# Designing a minibinder for an IclR-type helix-turn-helix protein

How does a small helical protein grip a surface that is partly oily and partly charged? This site, on an HTH iclR-type domain-containing protein from an unclassified Curtobacterium, sets proline, leucine and aromatic rings beside histidine, lysine and arginine. A binder has to cover the nonpolar groups while leaving the polar ones with either a partner or access to water.

The target sequence: MRISDDPPHSPTTAPEQGASAAPQTGTVQTVEKTLTILEVVADRGGATAKEVAEATGYPLPTAYRLLHALVHADYLVHHRDQKRFELGHKLRSLGALAAP

The starting binder, 66 residues long: QSAYMEFAGRYPAEAKENERLLEELFDSGAPHGIFQSILREEERVETEETFEANVAKTRRAIAAAQ

Predicted complex (target, then binder):
């Protein structure tokens, strides 16, 4: 399976079979995009997927993928009636551990 | 640029319908793995036929989650 988030052209160029240890460039970019999305949601006190895509310039499917991953991991909560994502309680707990 | 953005420029009506279905899929409570599988395929969309197959797959996932 490919894990690159930003291929120049062909989706078939580099199979993941040989990439056993070091992250690929696409993997690092995915982490960076995920953190960027988390910060957009935090800075705005919540956002829809469309607002995240607009603020970041990422394609909407990319925004959905990363938002869904954050919700699945409990970093965000999705309010379906408003289609909004807000910070989840996991981040409050982690913030308390990081506080002096 | 991503392959999706190039596809959306060539097939704007199909892209808009797919974005609507992705929103509905996310709101349906679809299991994480199914949702991620469909989104991974969306990043690879290269033709109208591939896109139509993903739309059909998304509709089935929405129906199964209800």
């Amino acid at each position: 399976m490919r894990i690159s988030d930003d291929p120049p052209h062909s989706p078939t160029t580099a199979p993941e079979q040989g990439a056993s240890a070091a992250p690929q460039t696409g993997t690092v970019q995915t982490v960076e995009k995920t953190l960027t999305i988390l910060e957009v949601v935090a800075d705005r006190g919540g956002a829809t997927a469309k607002e995240v895509a607009e603020a970041t310039g990422y394609p909407l499917p990319t925004a959905y993928r990363l938002l869904h991953a954050l919700v699945h991991a409990d970093y965000l909560v999705h309010h379906r009636d408003q289609k909004r994502f807000e910070l989840g309680h996991k981040l409050r707990s982690l913030g308390a551990l990081a506080a002096p | 640029q991503s392959a999706y953005m190039e596809f959306a420029g060539r097939y704007p009506a199909e892209a808009k319908e797919n974005e609507r279905l992705l929103e509905e899929l996310f709101d349906s409570g679809a299991p994480h793995g199914i949702f991620q599988s469909i989104l991974r395929e969306e990043e690879r969309v290269e033709t109208e036929e591939t896109f139509e197959a993903n739309v059909a797959k998304t509709r089935r996932a929405i129906a199964a989650a209800q």

All structures and outcomes here are predicted by a model, and none is measured in an experiment.

The binder leans mainly on its helices 2 and 3, which meet the target from L60 to H72 and reach across to its H78, R80, K83 and F85. Helix 1 adds contact with target P59 and P61. Each trial alters the running best, initially the starting design, and is judged against it.

## Trial 1: G29Q

What happens when the binder's loop residue G29 becomes glutamine?

Result: Predicted affinity decreases sharply. G29 has no lasting contact with the target, yet with glutamine there the binder cannot be placed reliably. Glycine allows backbone angles that strain other residues, and the turn between helices 2 and 3 may need that freedom.

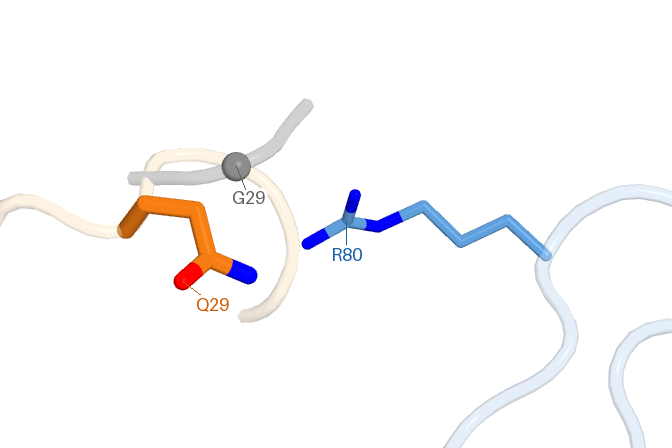
G29Q near target R80, with the old side chain in gray, the new one in orange and the target in blue. Throughout, dashed lines are the polar contacts of just the one model drawn; a bond that most other predictions lack is treated as absent in the text.

## Trial 2: N54V

Does it matter if polar N54, in the binder's helix 4, becomes nonpolar valine?

Result: Predicted affinity increases, and N54V joins the running best. Neither residue steadily touches the target, and binder E23 stops resting against target Y64, so the contacts do not explain the gain. Valine might improve the packing of the binder's own helices.

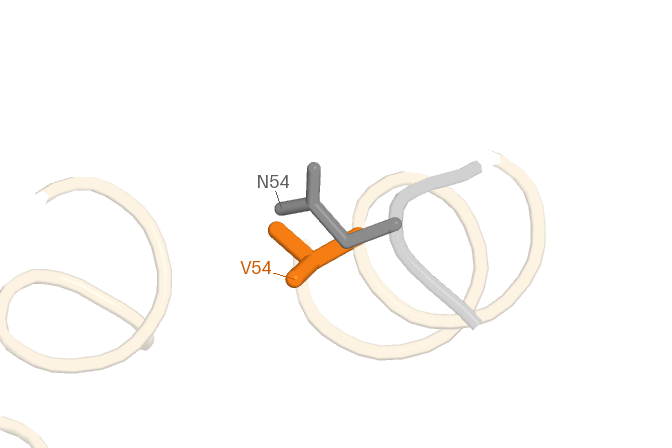
N54V, with no target residue near enough to draw.

## Trial 3: M5F

How does an aromatic ring fare in place of flexible M5 in the binder's helix 1?

Result: The substitution is predicted to be damaging. Methionine lies against target P59, while phenylalanine touches G57 and Y58 as well. The rigid ring may fit this target loop less comfortably, even though it covers more of it.

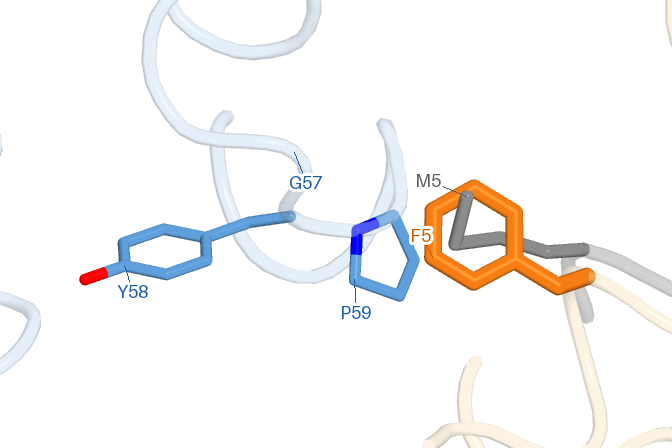
M5F beside target G57, Y58 and P59.

## Trial 4: N18Q

What follows from lengthening binder N18, in helix 2, by one methylene to glutamine?

Result: There is a large decrease in predicted affinity. Neither amide holds a contact with the target, but binder L22, a helical turn away, loses touch with target L60. The longer side chain may disturb the seating of helix 2, although the contacts hardly account for so large a loss.

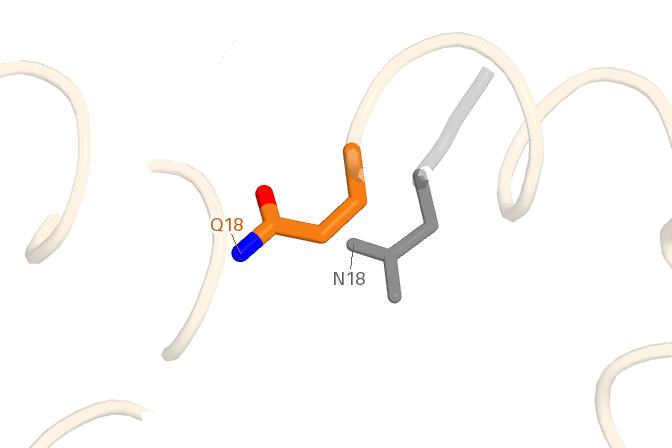
N18Q, with no target residue within drawing range.

## Trial 5: E42W

What does bulky tryptophan do in place of acidic E42 in the binder's helix 3?

Result: It is predicted to be tolerated, with no clear gain, and is not kept. Both side chains rest on target P61, and elsewhere binder E23 gains packing and a hydrogen bond with target Y64. Aromatic rings often pair well with proline, but no net benefit appears here.

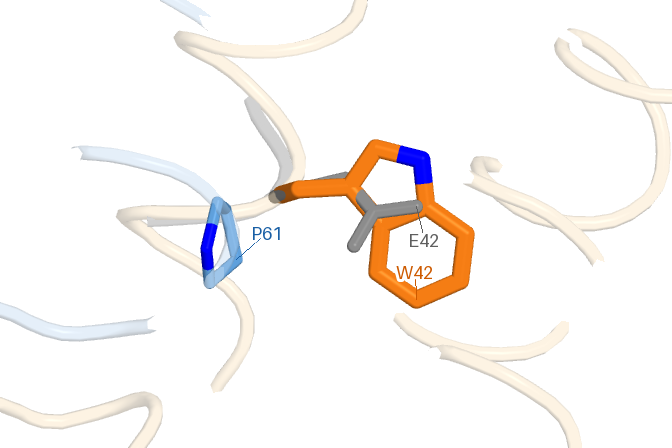
E42W next to target P61.

## Trial 6: F26R

Suppose F26, in the binder's helix 2, becomes positively charged arginine: what then?

Result: Predicted affinity decreases steeply. Phenylalanine sits among the rings of target Y64, H68, H78 and F85, whereas the arginine variant yields no trustworthy bound arrangement. Placing a charge in this aromatic cluster probably costs more in lost hydration than it returns.

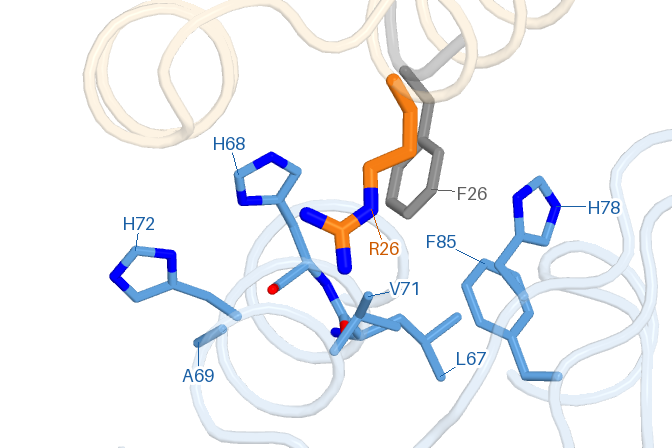
F26R laid onto the earlier design's pose, with target residues including H68, V71, H78 and F85.

## Trial 7: D27E

Does reach matter when binder D27, in helix 2, becomes the longer acid glutamate?

Result: Predicted affinity is essentially unchanged, so D27 stays. Aspartate lies against target R80 and forms a salt bridge with it. Glutamate keeps the contact without the bridge, which suggests that this particular ion pair contributes little.

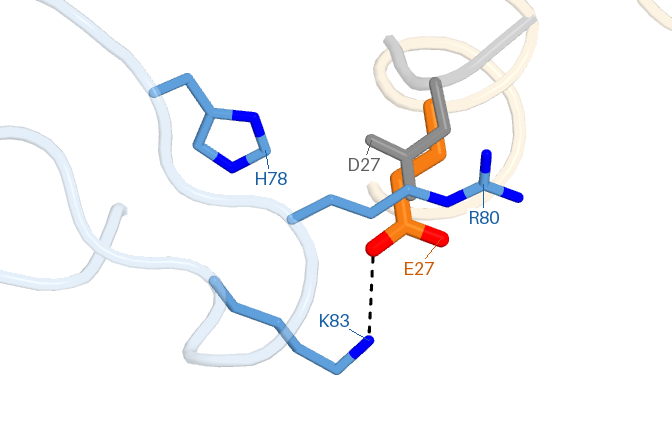
D27E with target H78, R80 and K83.

## Trial 8: L39F

What if L39, in the binder's helix 3, grows into phenylalanine?

Result: The change is predicted to be severely damaging. Leucine nestles against target P61 and R65, but with phenylalanine the binder's position becomes uncertain. Since both residues are hydrophobic, shape is the likely problem: a broad, rigid ring may crowd the target helix.

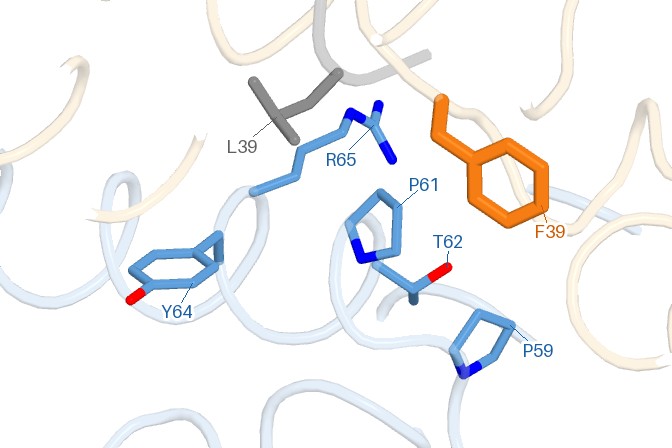
L39F with target P59, P61, T62, Y64 and R65.

## Trial 9: E42L

How does aliphatic leucine compare with glutamate at binder position 42?

Result: The two are about level in predicted affinity, and the running best stands. Leucine preserves the contact with target P61. Elsewhere, binder Y4 leaves target P59, binder L22 leaves target P61, and binder E23 loses its salt bridge to target K83, all without evident net cost.

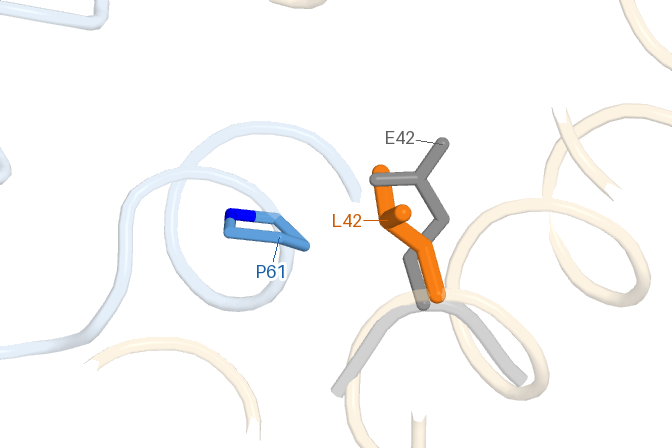
E42L beside target P61.

## Trial 10: F26H

Can histidine, a smaller and more polar ring, stand in for binder F26?

Result: Predicted affinity decreases greatly. Where phenylalanine fits against target Y64, H68, H78 and F85, histidine gives no dependable model of the complex. Taken with F26R, this suggests that the position needs hydrophobic surface, and that a flat group alone is insufficient.

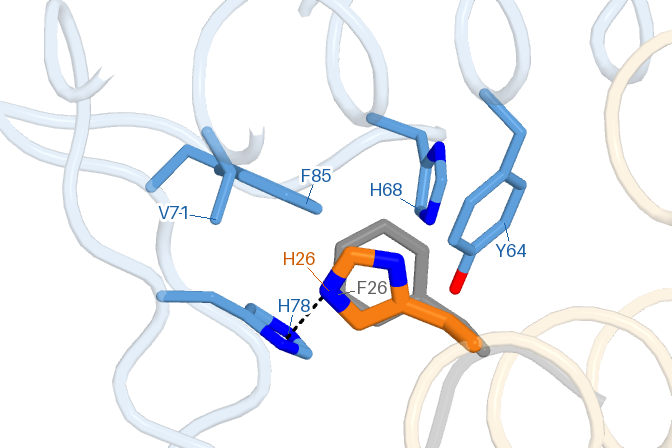
F26H among target Y64, H68, V71, H78 and F85.

## Trial 11: E23K

What comes of reversing the charge of binder E23, in helix 2, with lysine?

Result: The reversal is predicted to be highly damaging. Glutamate touches target K83 and forms a salt bridge with it, while the lysine variant finds no convincing placement. That bridge disappears harmlessly in E42L, so repulsion between the lysines is a likelier cause than the missing bridge alone.

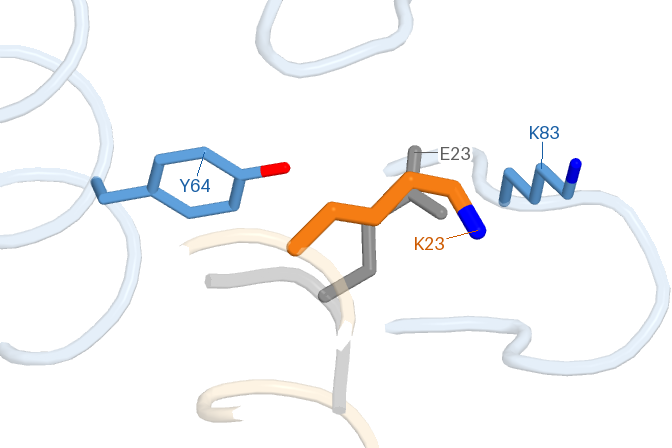
E23K near target Y64 and K83.

## Trial 12: F35L

What is the effect of trading the ring of binder F35, in helix 3, for leucine?

Result: Predicted affinity holds about steady, and F35 is retained. Phenylalanine touches target Y64 and H68. Leucine reaches only H68, which also gains a hydrogen bond from binder Q36. That bond may compensate, or the ring may simply be dispensable.

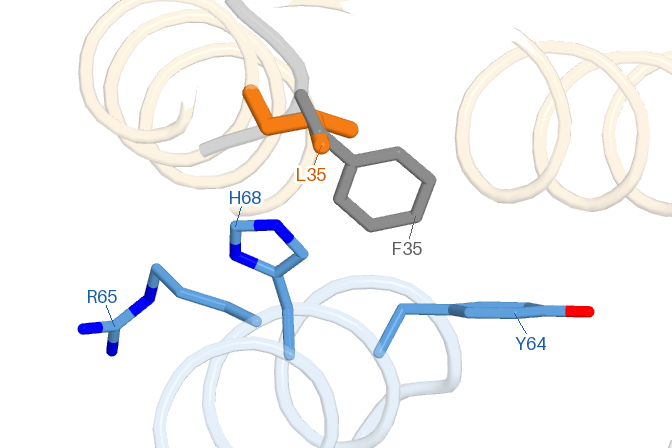
F35L with target Y64, R65 and H68.

## Trial 13: L22T

How does the binder respond when L22, in helix 2, becomes small, polar threonine?

Result: The substitution is predicted to be tolerated, though it is not carried forward. Leucine spans target L60, P61 and Y64, of which threonine keeps only Y64. Binder Y4 also leaves target P59. Meanwhile binder E23 exchanges its salt bridge to target K83 for packing and a hydrogen bond with Y64, perhaps offsetting the losses.

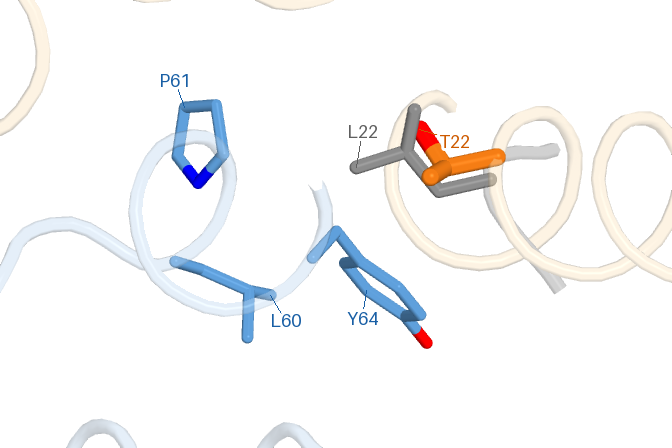
L22T beside target L60, P61 and Y64.

## Trial 14: E42Q

What happens when binder E42 becomes glutamine, similar in shape but uncharged?

Result: This is predicted to be advantageous, and the running best becomes E42Q/N54V. Glutamine rests on target P61 just as glutamate does, so the contacts offer no explanation. Removing the charge cannot be the whole story, because tryptophan and leucine bring no gain. A neutral amide may be easier than an acid to hold against proline while still interacting well with water.

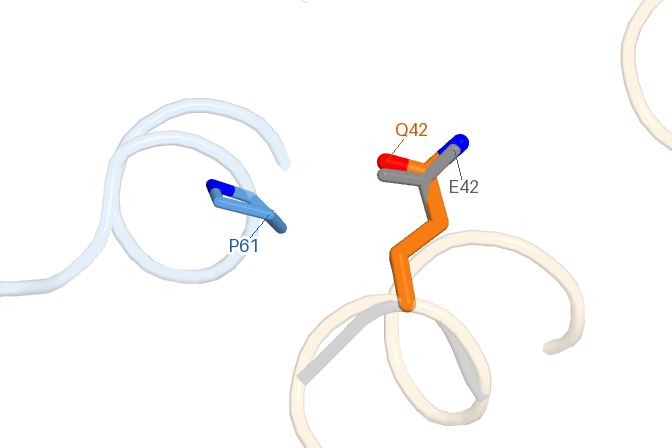
E42Q next to target P61.

## Trial 15: F26V

How does compact, nonpolar valine serve in place of binder F26?

Result: Predicted affinity decreases, though less than with arginine or histidine. Valine still touches target Y64 and H78 but misses H68 and F85, while binder L39 picks up contact with Y64. Hydrophobic character appears to preserve the binding arrangement, but filling the site seems to take the larger ring.

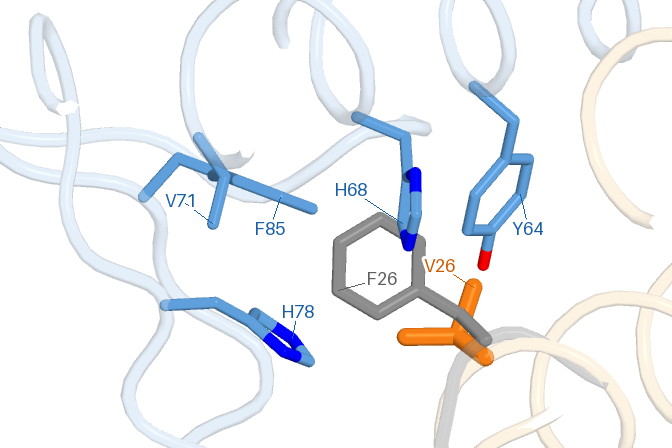
F26V among target Y64, H68, V71, H78 and F85.

## Trial 16: E43G

What if binder E43, in helix 3, gives up its side chain to become glycine?

Result: A large decrease in predicted affinity follows. Glutamate lies against target P61, T62 and R65, with a hydrogen bond to T62 and a salt bridge to R65. The glycine variant produces no reliable complex. Losing those interactions probably hurts, and glycine may also loosen the helix.

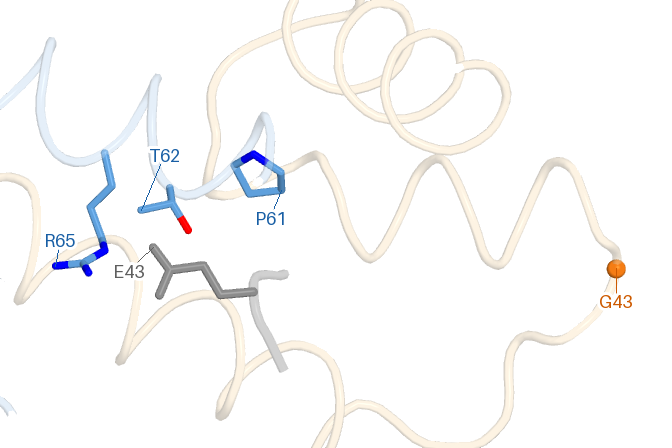
E43G laid onto the earlier design's pose, with target P61, T62 and R65.

## Trial 17: L39M

What does unbranched methionine do in place of L39 in the binder's helix 3?

Result: Predicted affinity increases, and L39M enters the running best. Methionine keeps leucine's contacts with target P61 and R65 and also reaches Y64. Its flexible chain can plausibly follow a narrow space that phenylalanine's ring cannot.

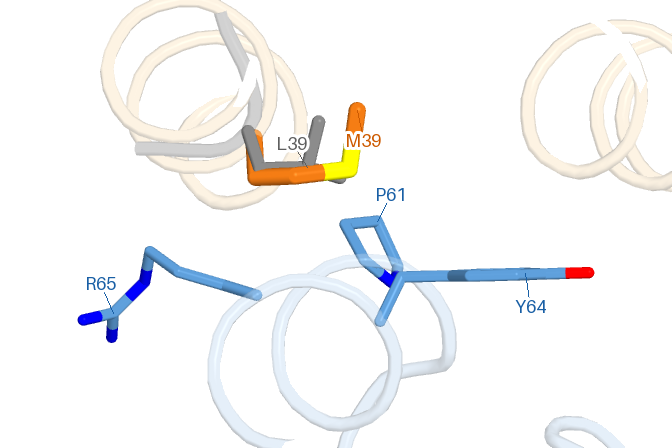
L39M with target P61, Y64 and R65.

## The overall best: L39M/E42Q/N54V

The overall best design carries L39M/E42Q/N54V, each adopted in its own trial, and its predicted affinity is far above that of the starting binder.

Its sequence: QSAYMEFAGRYPAEAKENERLLEELFDSGAPHGIFQSIMREQERVETEETFEAVVAKTRRAIAAAQ

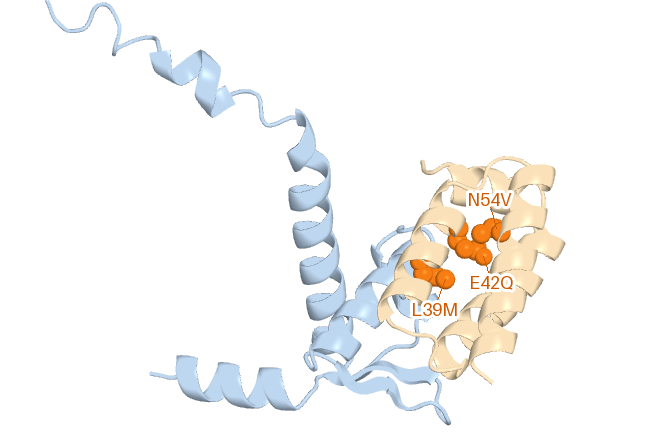
The whole final complex, with the target in pale blue, the binder in pale orange and the side chains that differ from the start as orange spheres.

## What does this target want from a binder?

The predictions favor well-fitted hydrophobic side chains flanked by acids. Binder position 26 does best with a large nonpolar ring against target Y64, H68, H78 and F85, and position 39 with a flexible hydrophobic chain along target P61, Y64 and R65. Glutamate is favored at 43, facing target T62 and R65, and over lysine at 23, facing target K83. At 42, beside target P61, neutral but polar glutamine does best of the residues tried.

Away from direct contact, the predictions prefer binder G29, N18 and V54, possibly for their effects on the fold. They leave some latitude at binder positions 22, 27 and 35, where threonine, glutamate and leucine, respectively, are tolerated one at a time.

They argue against a charged, polar or small residue at binder position 26, phenylalanine at 5 or 39, a positive charge at 23, glycine at 43, and glutamine at 18 or 29.